The starting design, a 64-residue minibinder with two helices, had no well-defined position on its target, the chemotaxis protein CheX from Pseudonocardiaceae. All structures and binding effects described here were computed, and none were measured.

Target sequence: MTEALPVPKQVRDVLSDLLGREVTVNITDPPSADQPVVAVYQHNDTKLAGVIGFTLQLAANTAAATGLVPPGGAEACVEDGELSPLLTDILGEVCNILTGLFNTAGGPHVKFHELHTDAGSVPSDARSHLASLGGRLDLTVDIGGYKGGTLSIVVPLI

Starting binder sequence: SERERARQRLEALERIFAKTSIRLEGVRRARSTAPDDLRDKAEAPGFLVDLRGEIEERRRALAQ

The two are predicted to dock like this:
């Protein structure tokens, strides 16, 4: 059941391959900073398979780096306090690729369900898991040429 | 494999291109003045040119 929680190297490699840039990750404590951007992953029976939380800065910069948007475009989103529709669409594709972090050989199928870019829209079960202390991996993420932030991956406990 | 990951990334960039093209056309057709739509209208054309170049380069690399 815990095979859905990746190791730091897997996260770094997926992001580095996707972004075509150097990515550095480091394990950190569960963040005190807000992570308003939340990707929800489900099994085929619609039960929660996992969540990924991003600080706004990391969300914007990850999307910008993926889509070849200059760093200034990500900075504008951070100043605005919200992702632009363009960066939201790009981040959705990133989250779709990140589904592979939850899949294991022979395990239940996991699919990307939805990206929430407003903290108020995050389902209560996903928000509760992001607040939990078990079944999680918390990383600082740095992206060459862009700004970083924190990324949290949380899976349900039994 | 490295080749399969490269193809996966190329497909993601192609989907981003398609979605952004559709959104830009929708913003133009609707004549929206929402701040995010105005920003997209100003920035998306240049972004699409750069992304198309990146997609073409990656296609060439996979074809050798």
């Amino acid at each position: 059941m815990t095979e859905a929680l990746p190791v730091p190297k897997q996260v770094r490699d997926v992001l580095s391959d996707l972004l075509g840039r150097e990515v550095t990750v480091n394990i950190t404590d569960p963040p005190s900073a807000d992570q308003p951007v939340v990707a929800v992953y489900q099994h085929n029976d619609t039960k929660l398979a996992g969540v990924i939380g991003f600080t706004l800065q990391l969300a914007a910069n990850t999307a910008a780096a993926t889509g070849l948007v200059p760093p200034g475009g990500a900075e504008a989103c951070v100043e605005d306090g919200e992702l632009s529709p363009l960066l939201t669409d790009i981040l959705g594709e990133v989250c779709n690729i990140l589904t592979g972090l939850f899949n294991t050989a022979g395990g239940p199928h996991v699919k990307f369900h939805e990206l929430h870019t407003d903290a108020g829209s995050v389902p209560s079960d996903a928000r509760s898991h992001l607040a939990s202390l078990g079944g999680r991996l918390d990383l600082t993420v740095d992206i060459g040429g862009y700004k970083g932030g924190t990324l949290s991956i949380v899976v349900p406990l039994i | 494999s490295e080749r399969e990951r490269a193809r996966q990334r190329l497909e993601a960039l192609e989907r981003i291109f398609a979605k952004t093209s559709i959104r830009l056309e929708g913003v133009r057709r609707a004549r929206s003045t929402a701040p995010d739509d105005l920003r997209d209208k100003a920035e998306a054309p240049g972004f699409l040119v750069d992304l198309r170049g990146e997609i073409e380069e990656r296609r060439r690399a996979l074809a050798q």

Each variant was built on the best design so far, called the template, and compared with it. All substitutions were in the binder.

The first variant combined A12R in helix 1 with E54D in helix 2. With the template's placement uncertain, neither original residue had assignable contacts. The predicted effect was negative. The variant could not be placed reliably either, so the loss could not be traced to the bulky arginine or the shortened acid.

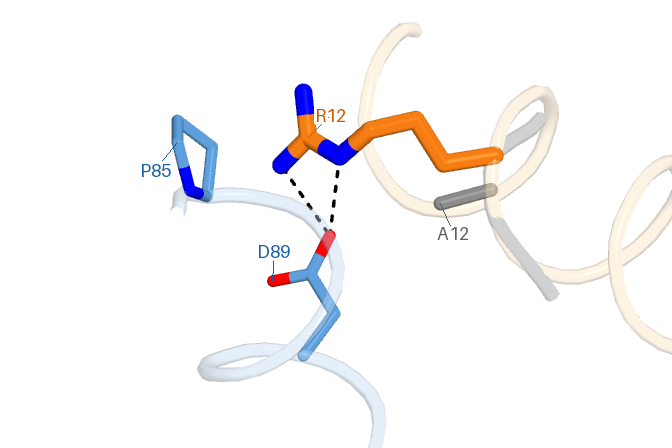
A12R near target P85 and D89, with the template laid onto the variant's pose (old side chain gray, new one orange, target residues blue). Dashes in these pictures mark polar contacts in a single prediction; the text goes by what most predictions agree on, which may be fewer bonds.

L13S and I16V replaced two hydrophobic helix 1 residues, neither with known partners, by a polar serine and a smaller valine. The pair was predicted to destabilize the complex. No clear pose emerged, although reduced nonpolar surface or lower helix propensity may have contributed.

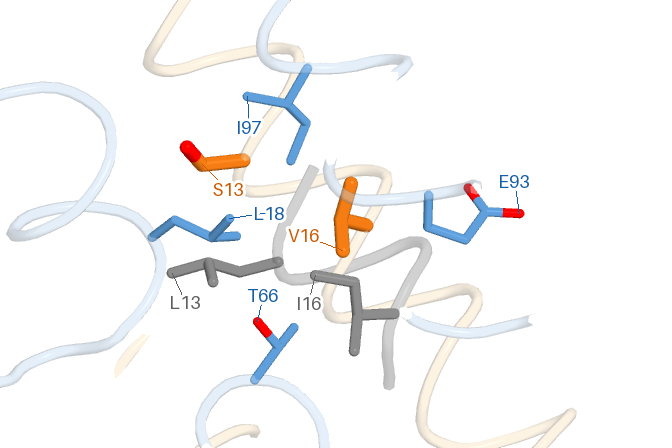
L13S and I16V in an overlay with target L18, T66, E93 and I97.

R5Y and L13P changed two helix 1 residues whose contacts were likewise undefined. Their predicted effect was negative, and the binder remained unplaced. Proline lacks a backbone amide hydrogen and may have disrupted the helix, but its effect was not separated from the tyrosine's.

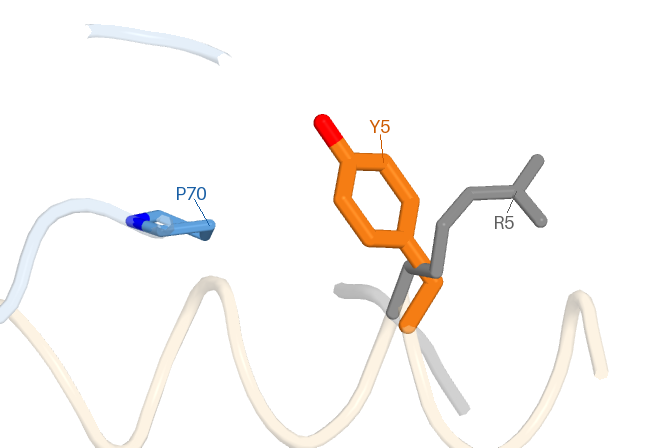
R5Y in an overlay with target P70.

D36N neutralized a helix 2 aspartate that had no assignable partner. Predicted binding was essentially unchanged, and the template was kept. Removing this charge was not enough to settle the pose.

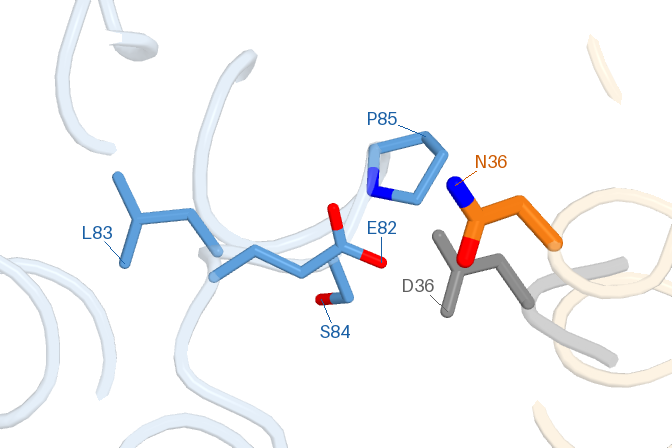
D36N with target E82, L83, S84 and P85.

R15Y exchanged a helix 1 arginine, its contacts unknown, for an aromatic ring. This substitution was predicted to destabilize the complex. The positive charge may have been useful, but there was no dependable pose to show how.

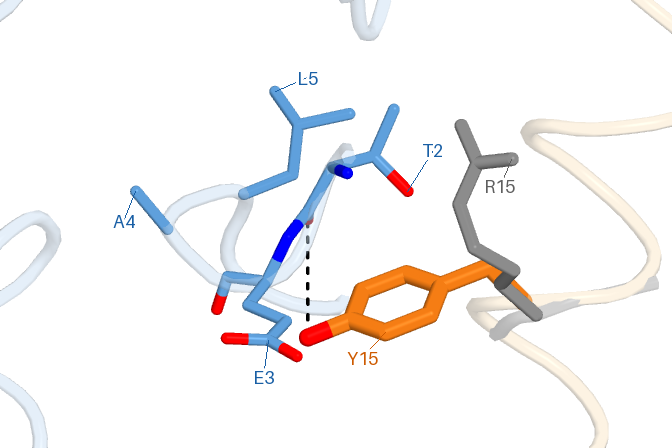
R15Y in an overlay with target T2, E3, A4 and L5.

In helix 2, R39Q put a neutral amide in place of another arginine without defined contacts. The predicted effect was negligible, and the substitution was not retained. The binder still lacked a settled position.

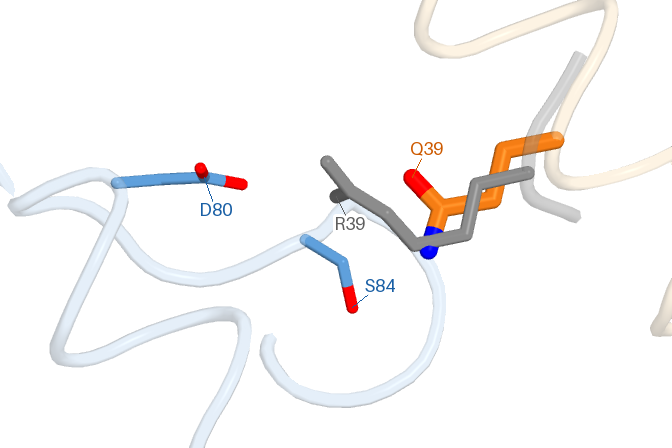
R39Q with target D80 and S84.

I16Y introduced a larger, aromatic side chain at a helix 1 position whose partners were unresolved. The predicted effect was negative. Placement remained uncertain, leaving a poor fit of the ring as only one possible reason.

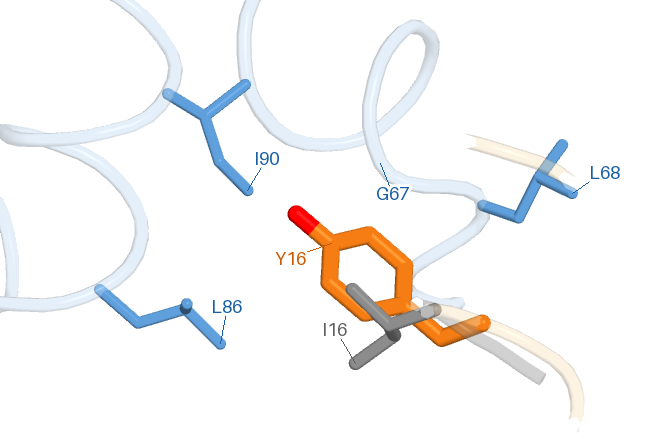
I16Y in an overlay with target G67, L68, L86 and I90.

The next variant paired R15Y with L51V in helix 2, again at positions with no established contacts. Together they were predicted to destabilize the complex, and they gave no reliable pose. Since R15Y alone had been unfavorable, the result said little about the valine.

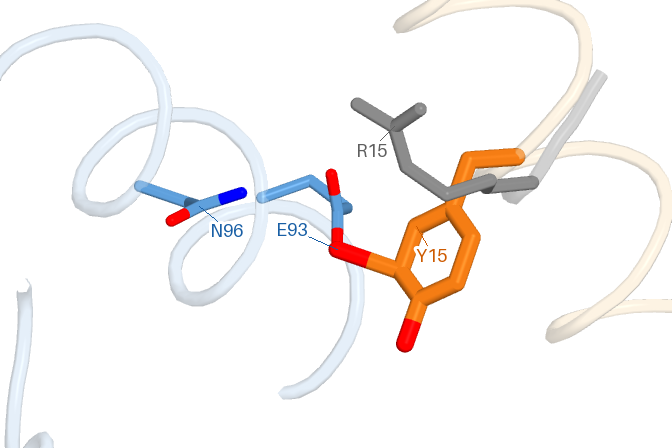
R15Y with target E93 and N96.

R9F and K19F replaced two basic helix 1 residues, partners undetermined, with phenylalanines. This combination had a negative predicted effect and left the pose unresolved. The added hydrophobic surface may not have compensated for the lost charges.

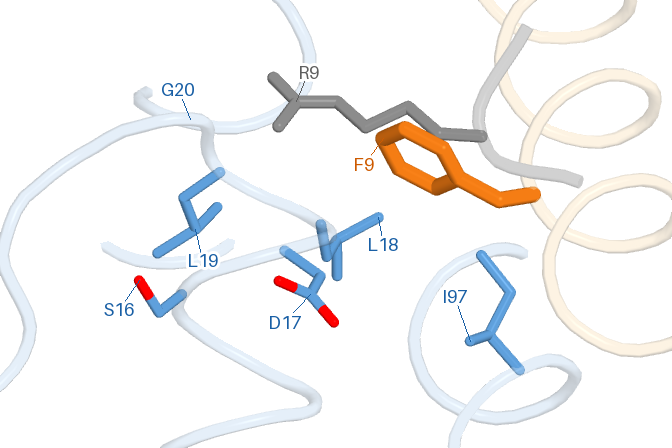
R9F with target S16, D17, L18, L19, G20 and I97.

K19Y changed only the lysine, whose contacts were still unknown. The tyrosine was predicted to destabilize the complex, and no contacts could be assigned to it. Both aromatic replacements at position 19 were consistent with a preference for positive charge there.

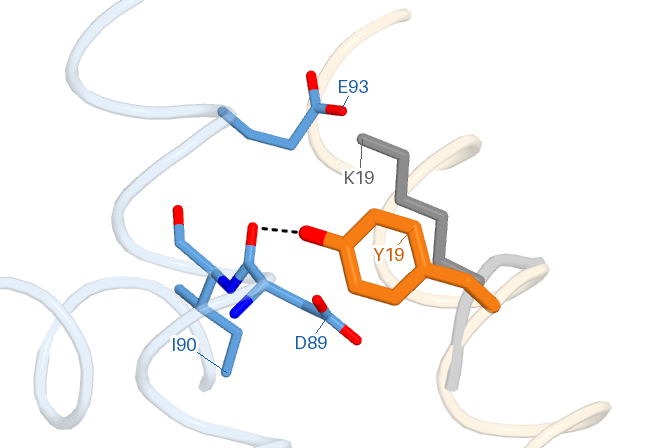
K19Y with target D89, I90 and E93.

I16N made the unplaced isoleucine in helix 1 polar. The predicted effect was negative, with no trustworthy pose to explain it. Variants with valine, tyrosine and asparagine had all fared worse, suggesting that isoleucine's size and hydrophobicity both mattered, although valine was not tested alone.

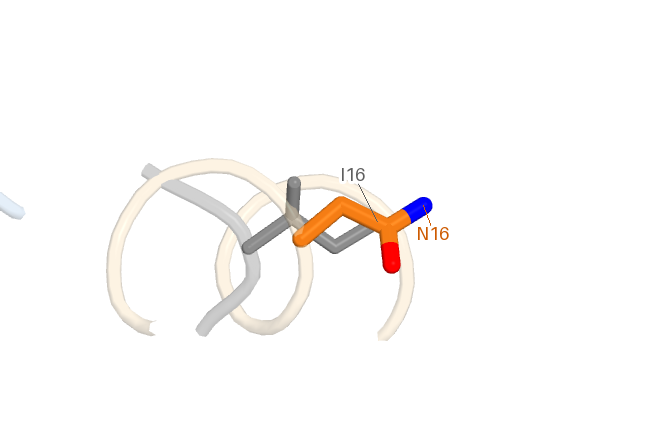
I16N in an overlay, with no target residue near enough to be drawn.

E54V replaced a helix 2 glutamate, which had no assignable contacts, with a small hydrophobic residue. The predicted effect was strongly positive, and this variant became the template. The binder now adopted a defined pose, in which V54 grazed target L68. So light a contact hardly explained the size of the gain. Removing a charge from beside a nonpolar patch may have mattered more, which would fit the lack of improvement in the E54D variant, where the charge remained.

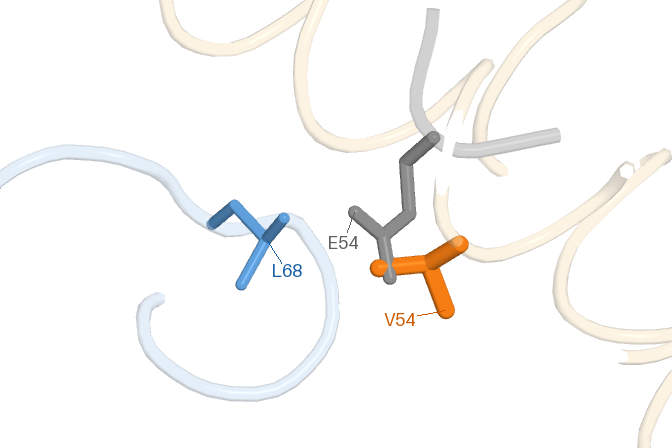
E54V with target L68.

One helical turn away, D50F replaced an aspartate that lightly touched target L68. It was predicted to destabilize the complex severely. The defined pose was lost, perhaps because the ring was too bulky or favored competing placements. Proximity to a target leucine was thus no guarantee that a hydrophobic residue would suit.

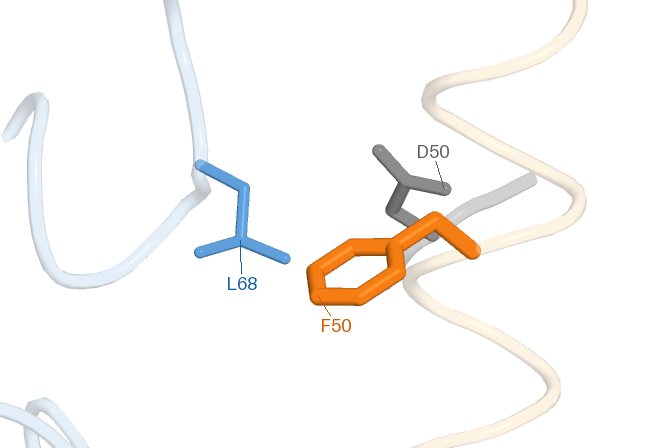
D50F with target L68, the variant laid onto the template's pose.

D36R and D40R reversed the charges of two helix 2 aspartates, neither in consistent contact with the target. The predicted effect was negative. R36 nevertheless lay against target A76 and formed salt bridges with target E79 and D80, while R40 brushed target G72 and G73. Binder D37 also gained contact with target G73 and a hydrogen bond to target S84, and binder L38 met target L86. These added contacts did not explain the loss, and this variant alone could not show which substitution was responsible.

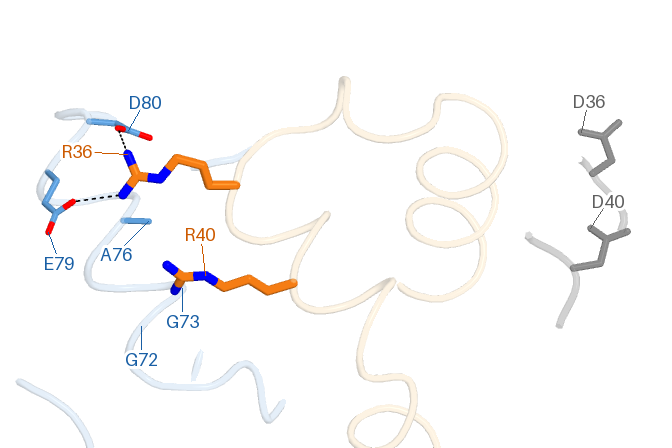
D36R and D40R in an overlay with target G72, G73, A76, E79 and D80.

D36R was then combined with Q8R in helix 1. In the template, Q8 made marginal contact with target I97, and D36 had no persistent partner. This pair was predicted to stabilize the complex greatly, and both substitutions joined E54V in the template. R36 formed salt bridges with target D80 and E82 and rested against target S84. R8 only skimmed target N96 and I97, and binder L51 lost its packing against target G67. Pairing an arginine with the acidic patch was the likelier source of the gain, although neither substitution was tested alone. That reading fitted the neutral result for D36N, which supplied no positive charge, and implied that D40R had offset the benefit in the preceding variant.

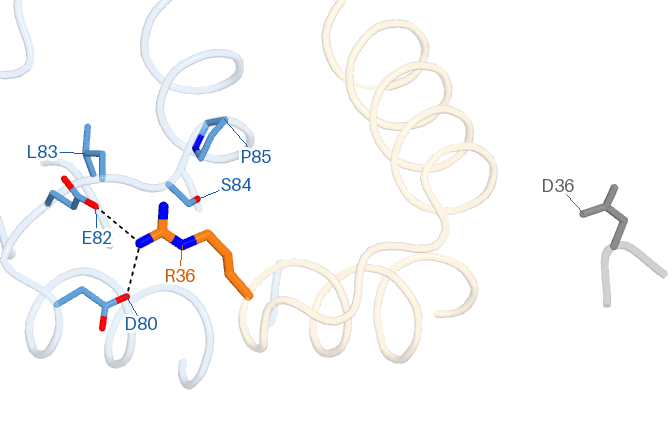
D36R in an overlay with target D80, E82, L83, S84 and P85.

D40R was next made by itself on this template, where D40 lightly contacted target L86. Its predicted effect was strongly negative. R40 barely reached target S84, and binder R36 lost its salt bridge with target E82. A second arginine one turn from R36 may have repelled it or shifted the helix, consistent with the absence of that bridge in both variants carrying D40R.

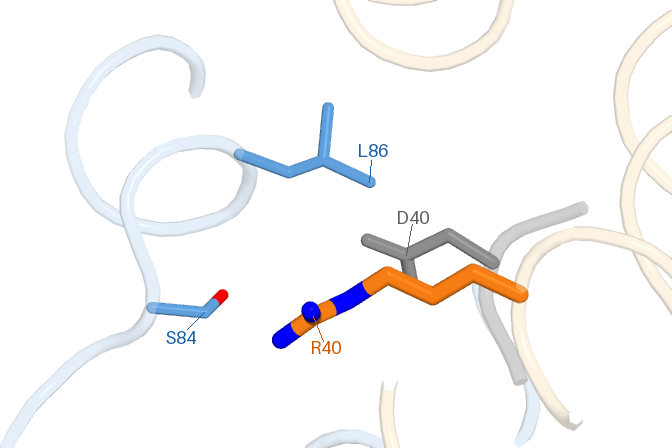
D40R with target S84 and L86.

T20S in helix 1 was paired with R39Q in helix 2. T20 had packed against target L86, while R39 had made glancing contact with target G73 and A76. The substitutions were predicted to destabilize the complex substantially. S20 only grazed target L86 and I90, and Q39 had no lasting contact. The bridge from binder R36 to target E82 was lost, although binder L13 gained packing against target L18. Losing the threonine methyl group plausibly loosened the fit. R39Q had been neutral earlier, but in a binder without a defined pose, so it could not be excluded as a cause here.

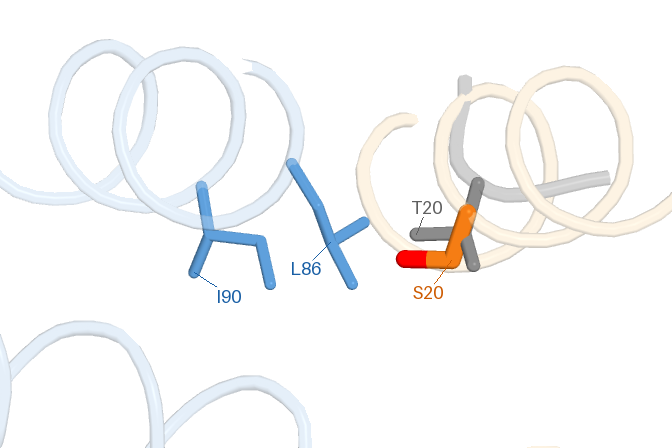
T20S with target L86 and I90.

The best design overall carried Q8R, D36R and E54V. It had a confidently modelled interface and was predicted to bind far better than the starting design.

Final binder sequence: SERERARRRLEALERIFAKTSIRLEGVRRARSTAPRDLRDKAEAPGFLVDLRGVIEERRRALAQ

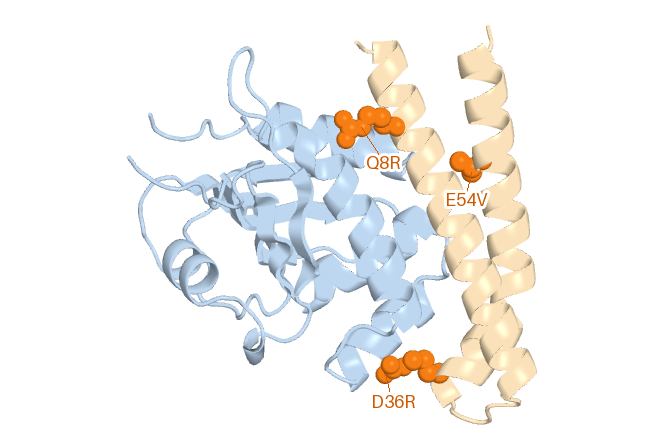
The final complex, with the target pale blue, the binder pale orange and the side chains from Q8R, D36R and E54V as orange spheres.

Overall, the predictions favored a binder that covered the target's nonpolar residues and met the surrounding acids with long, basic side chains. On helix 1, small A12 packed against target I97, branched I16 against target I90 and E93, and T20 against target L86. On helix 2, aromatic F47 covered the target loop from L68 to P70, supported by L51 on target L68 and E43 on target P70, with a small, uncharged valine favored nearby at position 54. Salt bridges linked binder R9 and R58 to target D17, binder R15 and K19 to target E93, binder R23 to target D89, and binder R36 to target D80 and E82. Binder positions 23, 43, 47 and 58 were never varied, so their roles rested on modelled contacts alone.

The predictions disfavored aromatic residues at binder positions 15, 19 and 50, tyrosine or asparagine at 16, and arginine at 40 alongside R36. Variants that replaced R9, enlarged A12, put serine or proline at 13, or trimmed T20 or L51 also fared worse, although each of those changes was tested only with a second substitution.